Designing an antibody against a CRM domain-containing protein

Our target is a CRM domain-containing protein, a member of a family known for binding RNA. The site we are looking at combines helical surface with neighbouring loops, and it mixes many acidic side chains with a few hydrophobic ones.

Here is the target sequence: MLTGKQRAFLRSIANGIKPITQIGKEGVTDAFLKQLGDALEAREIVKVTVLENSGLDVKDCANEVAQSLRAEFVQAIGSKFTIYRKSKDKPVISIPKK

The binder is an antibody Fv, and it starts as: VH: QVQLQESGPGLVKPSETLSLTCTVSGFSIGSYFLHWVRQAPGKGLEWLGVIFGASSTYYNTPFTSRLTISVDTSKNQFSLKLSSVTAADTAVYYCARQSSGAFAHWGQGTLVTVSS VL: EIVLTQSPDFQSVTPKEKVTITCRASQSVDDFLHWYQQKPDQSPKLLIKHASELLSGIPSRFSGSGSGTDFTLTINSLEAEDAATYYCQQGFSRPRTFGQGTKLEIK

Backbone model:
């Protein structure tokens, strides 16, 4: 679980990244979760756009997706959310110590 | 207008399977996180599980071996099956739709009694 | 699993009094803490989401506060119709959990 300091650090990174994928009218599918999990392992931090036609609340979706992927919720702003998971094999983000 | 309504038999014999259906209207069932919650008479609320994305589920720990939640998108329905019931499974069963992390929309509830 | 402990379990109250109900989480749930009201023979009704966000149509005498592990539901100037059981619920992690409930009755 992230501390407030660690979460603030990740939010600063999140502000500078572009969404890598989106959630549309098909919602949060198994295929989407698989793809996003692979992206998390490669990048550790990912941003997702929740399209209006999905009918989903952005913060709600972010929290549920994070739980499904055993990732940490970082932030939800506008139509976008960001999640983080430390890479098992090749960590690339140096998170501040607790 | 968002509506959810539970239906199914009100009496189930011990060791059999409790089977309920939630019929929804006013939204597309495949785009939301949909939950079952129950309440034994005079007791508190107990979360059973969630379904989303047509087949993705997570069940509360005591129910992982007995509970199945499924979706029929063509009928705008999702269902609960609880196997091997005992008197402890007697409760009012609610379906609910998640919004902003909270359960903003609930069915009216249906009492299921497990009795010989 | 995150355990939510409410206090008190039961309270008999006089109309117009201020009522405070607390909910303590066994670990942080950030602001993913929600409050429901349930009257006899009715479904739960969402009052407050994310600790402090009052839902449309809920009287302004209801308010919520807190984050992390300690949360409070406040009813300023209790009305007779507020006699009900109140539940907190966390949406932070799976499984979702509810507090054991707080029953308010009118003296």
């Amino acid at each position: 679980m992230l501390t407030g300091k660690q979460r603030a650090f990740l939010r600063s990174i999140a502000n500078g990244i572009k969404p890598i994928t989106q959630i549309g009218k098909e919602g949060v599918t198994d295929a989407f979760l698989k793809q996003l999990g692979d992206a998390l392992e490669a990048r550790e931090i990912v941003k997702v756009t929740v399209l209006e036609n999905s009918g989903l609340d952005v913060k709600d979706c972010a929290n549920e997706v994070a739980q499904s992927l055993r990732a940490e919720f970082v932030q939800a702003i506008g139509s976008k959310f960001t999640i983080y998971r430390k890479s098992k094999d090749k960590p690339v983000i140096s998170i501040p110590k607790k | 207008q968002v509506q959810l309504q539970e239906s199914g038999p009100g009496l189930v014999k011990p060791s059999e399977t409790l089977s309920l259906t939630c019929t929804v209207s006013g939204f597309s069932i495949g785009s939301y996180f949909l939950h079952w919650v129950r309440q034994a008479p005079g007791k508190g609320l107990e979360w059973l599980g969630v379904i989303f994305g047509a087949s993705s589920t997570y069940y509360n720990t005591p129910f992982t071996s007995r509970l199945t939640i499924s979706v029929d998108t063509s009928k705008n329905q999702f269902s609960l099956k609880l196997s091997s019931v005992t008197a402890a499974d007697t409760a009012v069963y609610y379906c609910a739709r998640q919004s902003s992390g909270a359960f903003a929309h609930w069915g009216q509830g249906t009492l299921v009694t497990v009795s010989s | 699993e995150i355990v939510l402990t409410q206090s008190p379990d039961f309270q008999s109250v006089t109309p117009k009094e201020k009522v405070t109900i607390t909910c303590r989480a066994s670990q942080s749930v950030d602001d993913f803490l929600h409050w429901y009201q349930q009257k006899p023979d009715q479904s739960p009704k969402l009052l407050i989401k994310h600790a402090s966000e009052l839902l449309s149509g809920i009287p302004s005498r209801f308010s919520g506060s807190g984050s992390g592990t300690d949360f409070t539901l406040t009813i300023n100037s209790l009305e007779a119709e507020d006699a009900a059981t109140y539940y907190c619920q966390q949406g932070f992690s799976r499984p979702r959990t509810f507090g054991q409930g707080t029953k308010l009755e009118i003296k």

Numbering runs sequentially along each chain, and antibody residues are labelled heavy-chain or light-chain. At the start, the heavy chain faces the target's K25 to D30 stretch, along with L56, D60 and E64. The light chain follows the target's helix from K59 to S68. All the structures and effects we discuss are computed predictions about the interface, with nothing measured. Each variant is made from the best design so far, the incumbent, and compared with it.

Variant 1. We begin in CDR-H2, with heavy-chain F to M at position 52 and S to G at position 56. The pair is predicted to weaken binding. In the incumbent, the phenylalanine rests against target V28 and the serine hydrogen bonds to target D30. The variant cannot be placed reliably, so we can only infer that losing the ring, the hydroxyl or both is costly.

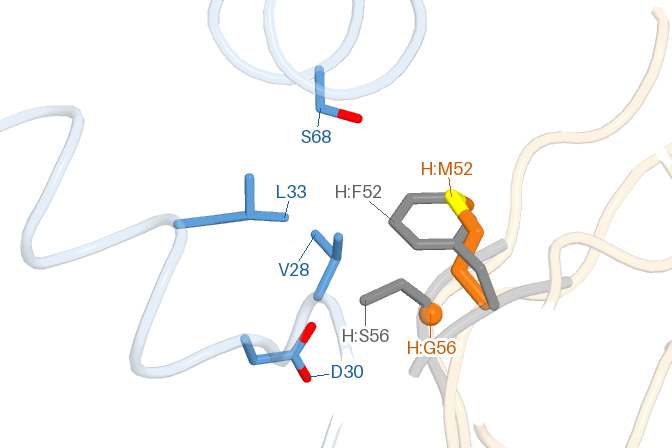
Heavy-chain F to M at 52 and S to G at 56, overlaid on the incumbent's pose, with old side chains gray, new ones orange and target V28, D30, L33 and S68 blue. Throughout, dashed lines are the polar contacts of just the one model drawn; some don't hold up in repeat predictions, and the text doesn't count them.

Variant 2. Light-chain F to Q at position 32 and R to G at position 94 are predicted to weaken binding greatly. The CDR-L1 phenylalanine lies against target K59 and N63, while the CDR-L3 arginine forms a salt bridge with target E64 and hydrogen bonds to E64, Q67 and S68. No dependable pose emerges, perhaps because so much of the hold on this helix goes at once.

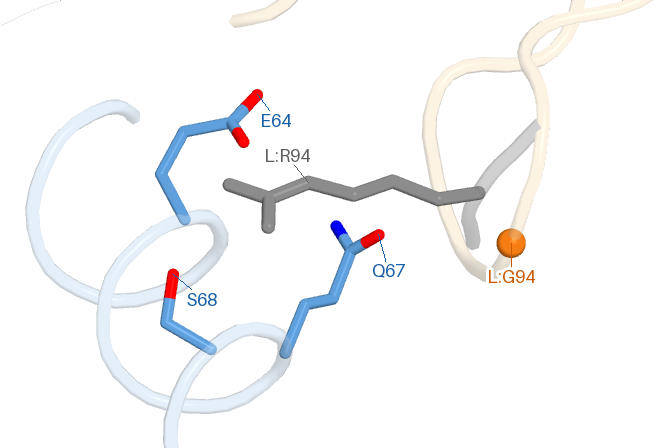
Light-chain R to G at 94, overlaid on the incumbent's pose, with target E64, Q67 and S68.

Variant 3. Heavy-chain S to N at position 56 is predicted to strengthen binding, and this becomes the incumbent. Either residue hydrogen bonds to target D30, but the longer amide may meet the carboxylate more comfortably. Elsewhere, the backbone of heavy-chain S100 gains a hydrogen bond to target D60.

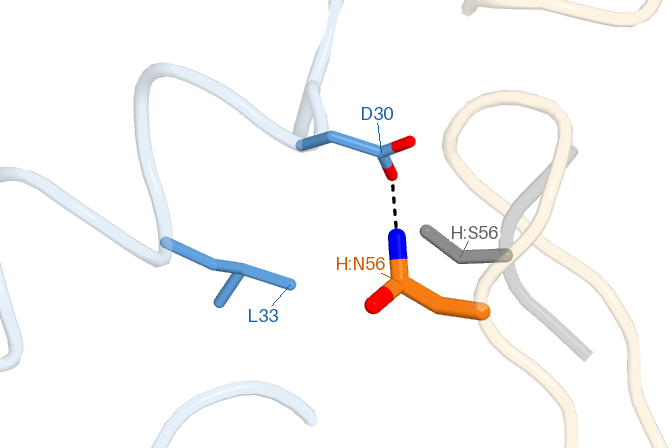
Heavy-chain S to N at 56, beside target D30 and L33.

Variant 4. Now take heavy-chain S to Y at position 100 with light-chain D to Y at position 31. Predicted binding weakens sharply. The CDR-H3 serine hydrogen bonds to target D57 and D60, and the CDR-L1 aspartate pairs with target K59. The new pose is uncertain, though crowding by the rings and loss of the charge pair are both plausible costs.

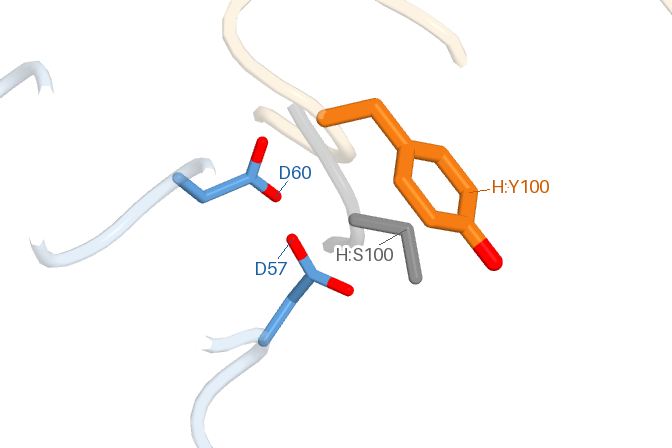
Heavy-chain S to Y at 100, near target D57 and D60.

Variant 5. Heavy-chain Q to N at position 98, in CDR-H3, leaves predicted binding about the same, so we keep glutamine. The shorter amide still touches target D60 but gives up the hydrogen bonds to D60 and E64. New contacts with target D57, from the heavy-chain S99 backbone and light-chain K49, may compensate.

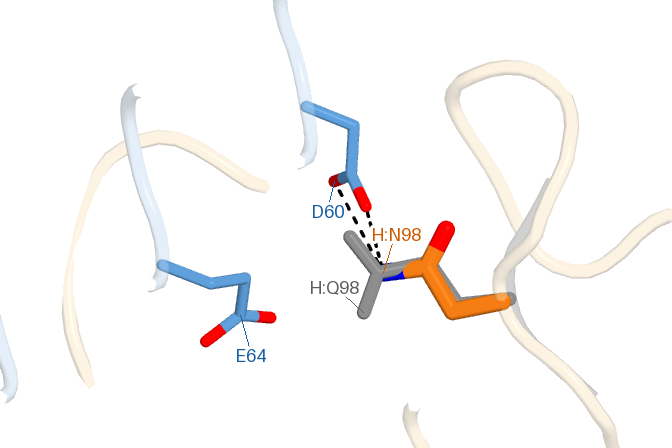
Heavy-chain Q to N at 98, with target D60 and E64.

Variant 6. In CDR-L2, light-chain H to Q at position 50 is predicted to strengthen binding, and we carry it forward. The histidine sits against target K59, whereas the glutamine only grazes it, so the local contact does not explain the gain. The benefit may lie farther off, where heavy-chain S31 and N56 now hydrogen bond to the target backbone at S54 and V28, respectively.

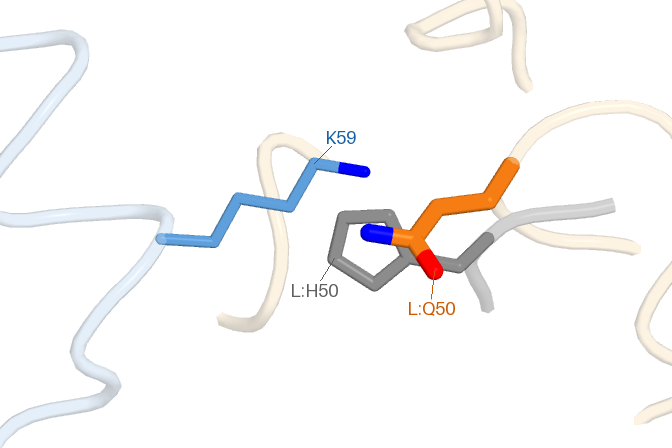
Light-chain H to Q at 50, beside target K59.

Variant 7. With heavy-chain F to L at position 52, predicted binding becomes much weaker. Leucine keeps the contact with target V28 and even reaches target L33, although the hydrogen bonds gained in variant 6 disappear. We might infer that a broad, flat ring fits this hydrophobic patch better than a branched side chain does.

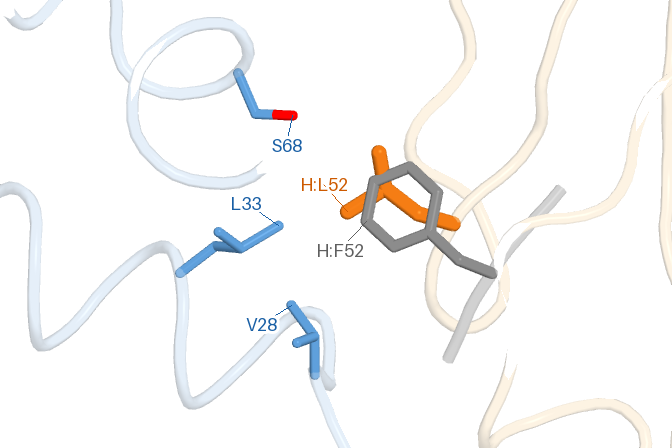
Heavy-chain F to L at 52, among target V28, L33 and S68.

Variant 8. Heavy-chain S to H at position 100 and light-chain R to V at position 94 are predicted to weaken binding severely. The histidine trades the serine's hydrogen bonds to target D57 and D60 for contact with target G55. The valine, short and uncharged, merely brushes target E64 and Q67, and the arginine's salt bridge and hydrogen bonds are gone. Either change could be responsible.

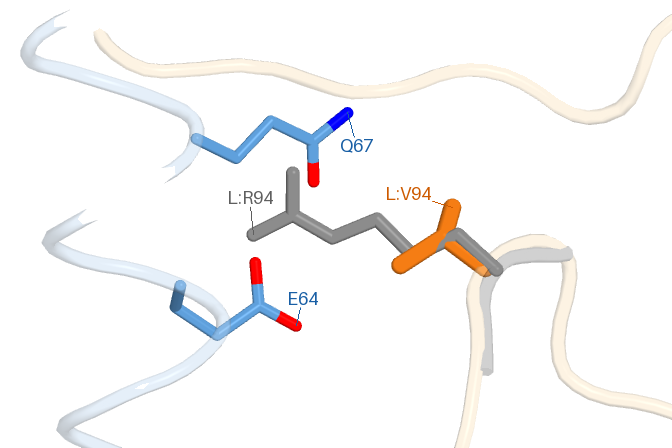
Light-chain R to V at 94, with the incumbent overlaid on the new pose beside target E64 and Q67.

Variant 9. Here we combine heavy-chain S to T at position 55 with light-chain R to H at position 94, and the prediction is far weaker binding. Threonine preserves the hydrogen bond to target D30. Histidine still hydrogen bonds to target E64 and Q67, but loses the salt bridge and the link to target S68. That points toward arginine's charge and reach, though threonine's extra methyl could also matter.

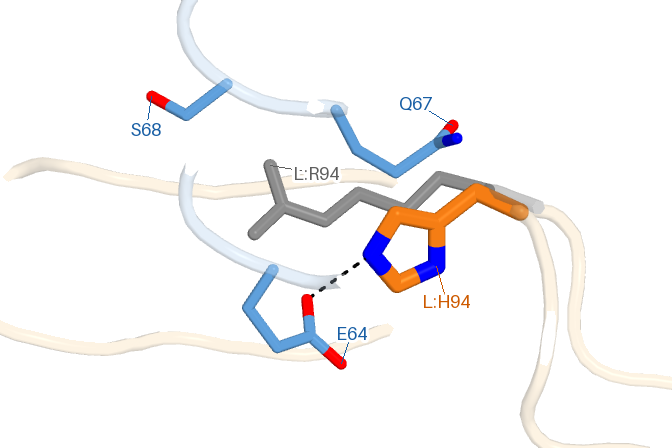
Light-chain R to H at 94, facing target E64, Q67 and S68.

Variant 10. In CDR-H1, heavy-chain Y to F at position 32 and F to R at position 33 are predicted to weaken binding substantially. The original tyrosine covers target G55 and L56, and its neighbour nestles against target L56, C61 and E64. We have no trustworthy pose for the variant. Arginine might seem suited to E64, but it probably makes a poor substitute for a ring beside L56, and the missing tyrosine hydroxyl may contribute.

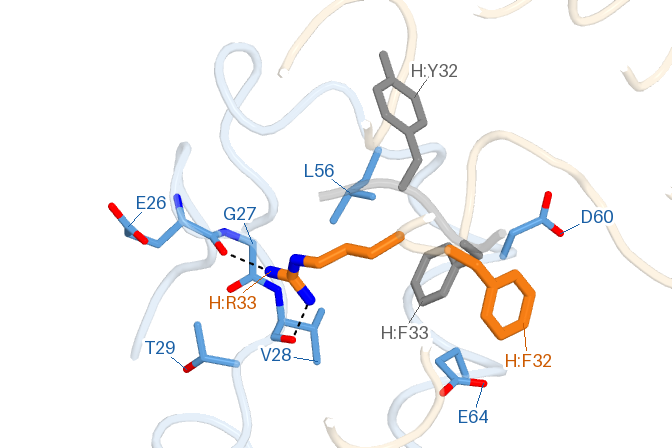
Heavy-chain Y to F at 32 and F to R at 33, with target residues including V28, L56, D60 and E64.

Variant 11. Heavy-chain Q to R at position 98 weakens predicted binding. Glutamine's hydrogen bonds to target D60 and E64 become salt bridges, and a hydrogen bond to target N63 appears, while the heavy chain loses its bonds to the target backbone at S54 and V28. Burying a large charged group may cost more than the salt bridges return.

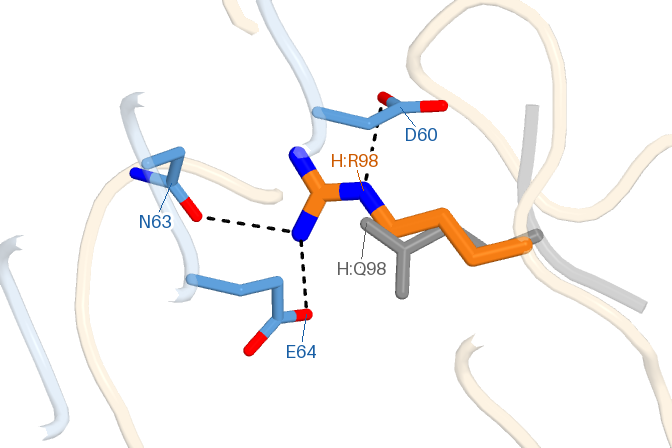
Heavy-chain Q to R at 98, near target D60, N63 and E64.

Variant 12. Heavy-chain N to R at position 56 is predicted to weaken binding. Asparagine hydrogen bonds to target D30 and the backbone of target V28. Arginine instead forms a salt bridge with D30 and leans on target L33. A compact amide seems to fit here better than a long cation.

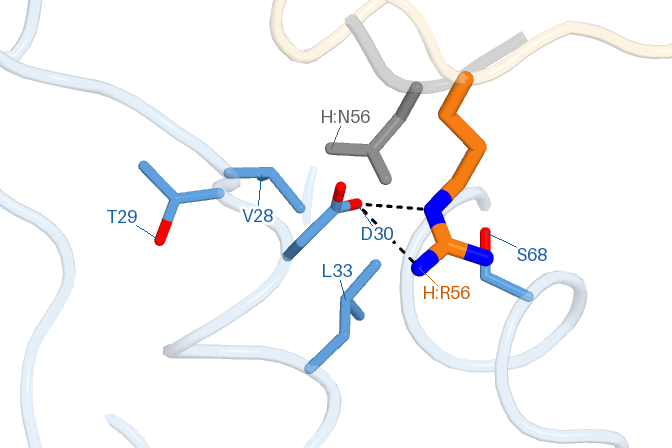
Heavy-chain N to R at 56, with target residues including V28, D30 and L33.

Variant 13. Together, heavy-chain A to G at position 102 and light-chain R to N at position 96 are predicted to strengthen binding, giving us a new incumbent. Neither new residue touches the target consistently, and the CDR-L3 arginine's bonds to target N63 and E64 are lost. However, heavy-chain S31, F33 and A54 pick up contacts with target K25, V28 and D30, respectively. The loops may settle differently, but we cannot say which change helps.

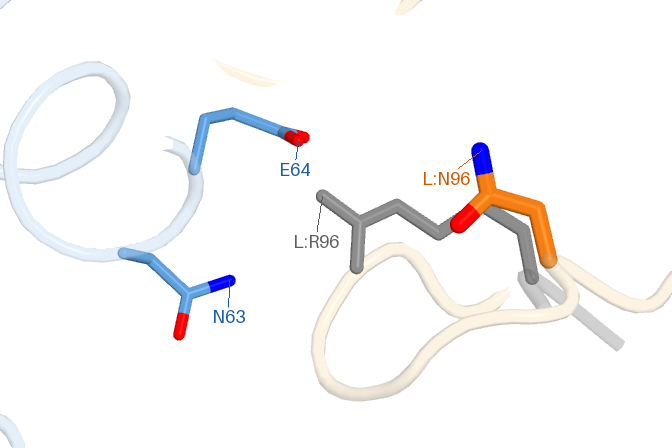
Light-chain R to N at 96, with target N63 and E64.

Variant 14. Next come heavy-chain G to T at position 30 and A to E at position 54. Predicted binding strengthens, and we keep both. The CDR-H1 threonine only skims target E26 and G27. The CDR-H2 glutamate retains alanine's backbone hydrogen bond to target D30 while bringing a like charge close to it. Heavy-chain Y32 gains contact with target G55, but the changed residues themselves offer no clear explanation.

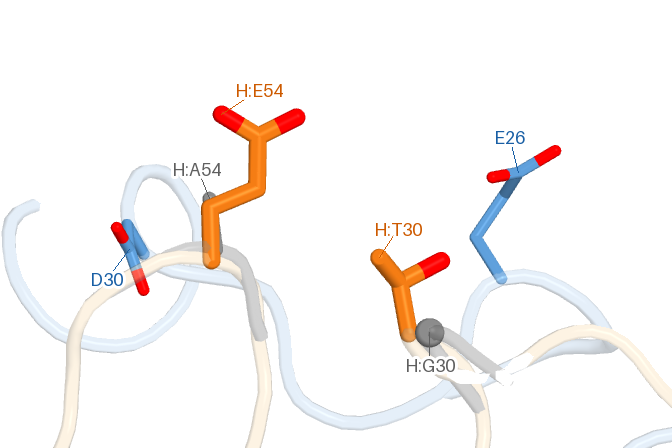
Heavy-chain G to T at 30 and A to E at 54, near target E26 and D30.

Variant 15. On this incumbent, heavy-chain Q to R at position 98 is predicted to weaken binding greatly. Salt bridges again replace the hydrogen bonds to target D60 and E64. Meanwhile, heavy-chain F33 leaves target L56, and the backbones of heavy-chain S55 and S99 lose their bonds to target D30 and D57. In both backgrounds, arginine appears to make its own contacts at the expense of others.

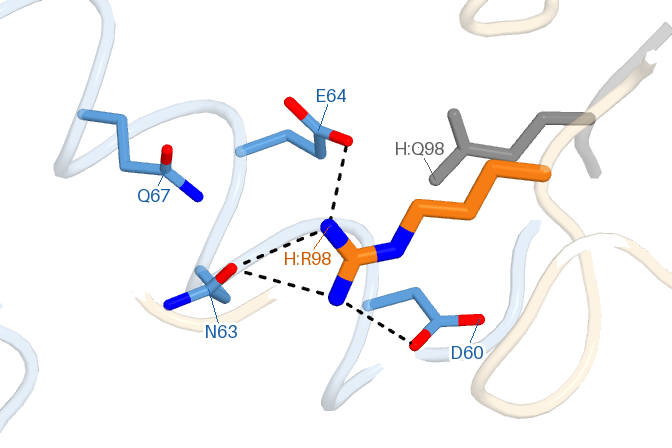
Heavy-chain Q to R at 98, among target D60, N63, E64 and Q67.

Variant 16. Heavy-chain T to G at position 30 and A to E at position 104 make little difference to predicted binding, and the incumbent stays. The first position remains at the fringe of target E26 and G27, and the second has no lasting target contact either way. A salt bridge between light-chain D30 and target K59 drops out without evident cost.

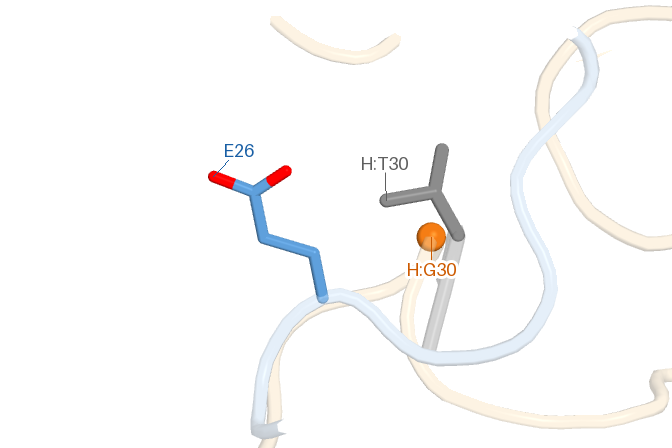
Heavy-chain T to G at 30, beside target E26.

Variant 17. For heavy-chain G to S at position 101, we see a large predicted weakening of binding. This CDR-H3 glycine hydrogen bonds to target D60 through its backbone. Serine presses against D60 and bonds through its side chain instead. The likely lesson is that even a small side chain obstructs the backbone's close approach.

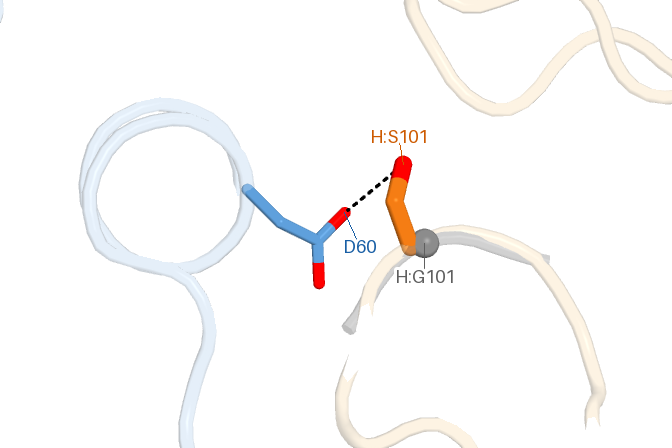
Heavy-chain G to S at 101, beside target D60.

Variant 18. Heavy-chain T to N at position 30 with light-chain Q to N at position 50 is predicted to weaken binding. The heavy-chain residue stays marginal to target E26 and G27. In this incumbent, light-chain Q50 hydrogen bonds to target D57, a bond the shorter asparagine does not make. Backbone bonds from heavy-chain E54 and S55 to target D30 also go. Lost reach is a reasonable guess, although the changes are not separated.

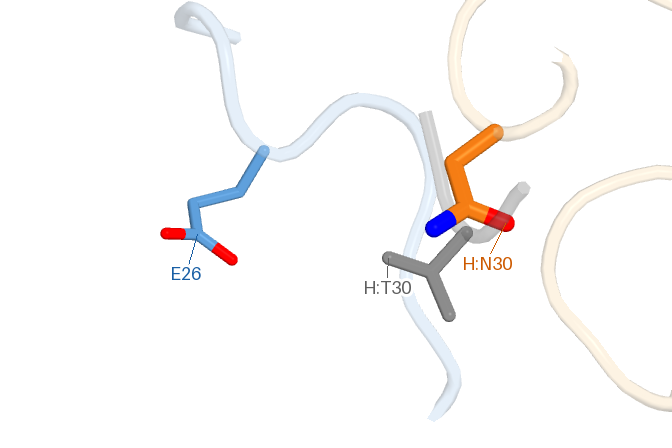
Heavy-chain T to N at 30, near target E26.

The best design overall is therefore variant 14: VH: QVQLQESGPGLVKPSETLSLTCTVSGFSITSYFLHWVRQAPGKGLEWLGVIFGESNTYYNTPFTSRLTISVDTSKNQFSLKLSSVTAADTAVYYCARQSSGGFAHWGQGTLVTVSS VL: EIVLTQSPDFQSVTPKEKVTITCRASQSVDDFLHWYQQKPDQSPKLLIKQASELLSGIPSRFSGSGSGTDFTLTINSLEAEDAATYYCQQGFSRPNTFGQGTKLEIK

It carries heavy-chain T30, E54, N56 and G102 with light-chain Q50 and N96. Its interface is modelled with confidence, and it is predicted to bind much more strongly than the starting design.

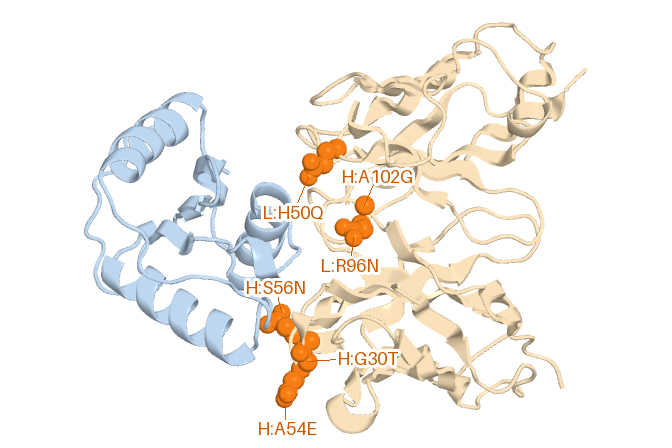
The whole final complex, with the target pale blue, the binder pale orange and side chains that differ from the start as orange spheres.

So what does this target want? Over its hydrophobic V28, L33 and L56, the predictions favor aromatic rings. The evidence is clearest for heavy-chain F52, with heavy-chain Y32 and F33 supported as a pair. Around target D30, they favor the compact polar side chains of heavy-chain S55 and N56. At target D60 and E64, they favor a neutral amide at heavy-chain position 98 and glycine at heavy-chain position 101.

Along the helix, the favored design keeps light-chain R94 against target E64, Q67 and S68. Every variant replacing it fares far worse, although each carries another change. That design also sets light-chain D31 and F32 beside target K59, and light-chain Q50 within reach of target D57.

The predictions argue against stripping away the rings, crowding CDR-H3, or adding arginine simply because the site is acidic. At heavy-chain positions 56 and 98, arginine makes the expected salt bridges and still weakens predicted binding, so fit appears to matter more there than opposite charge.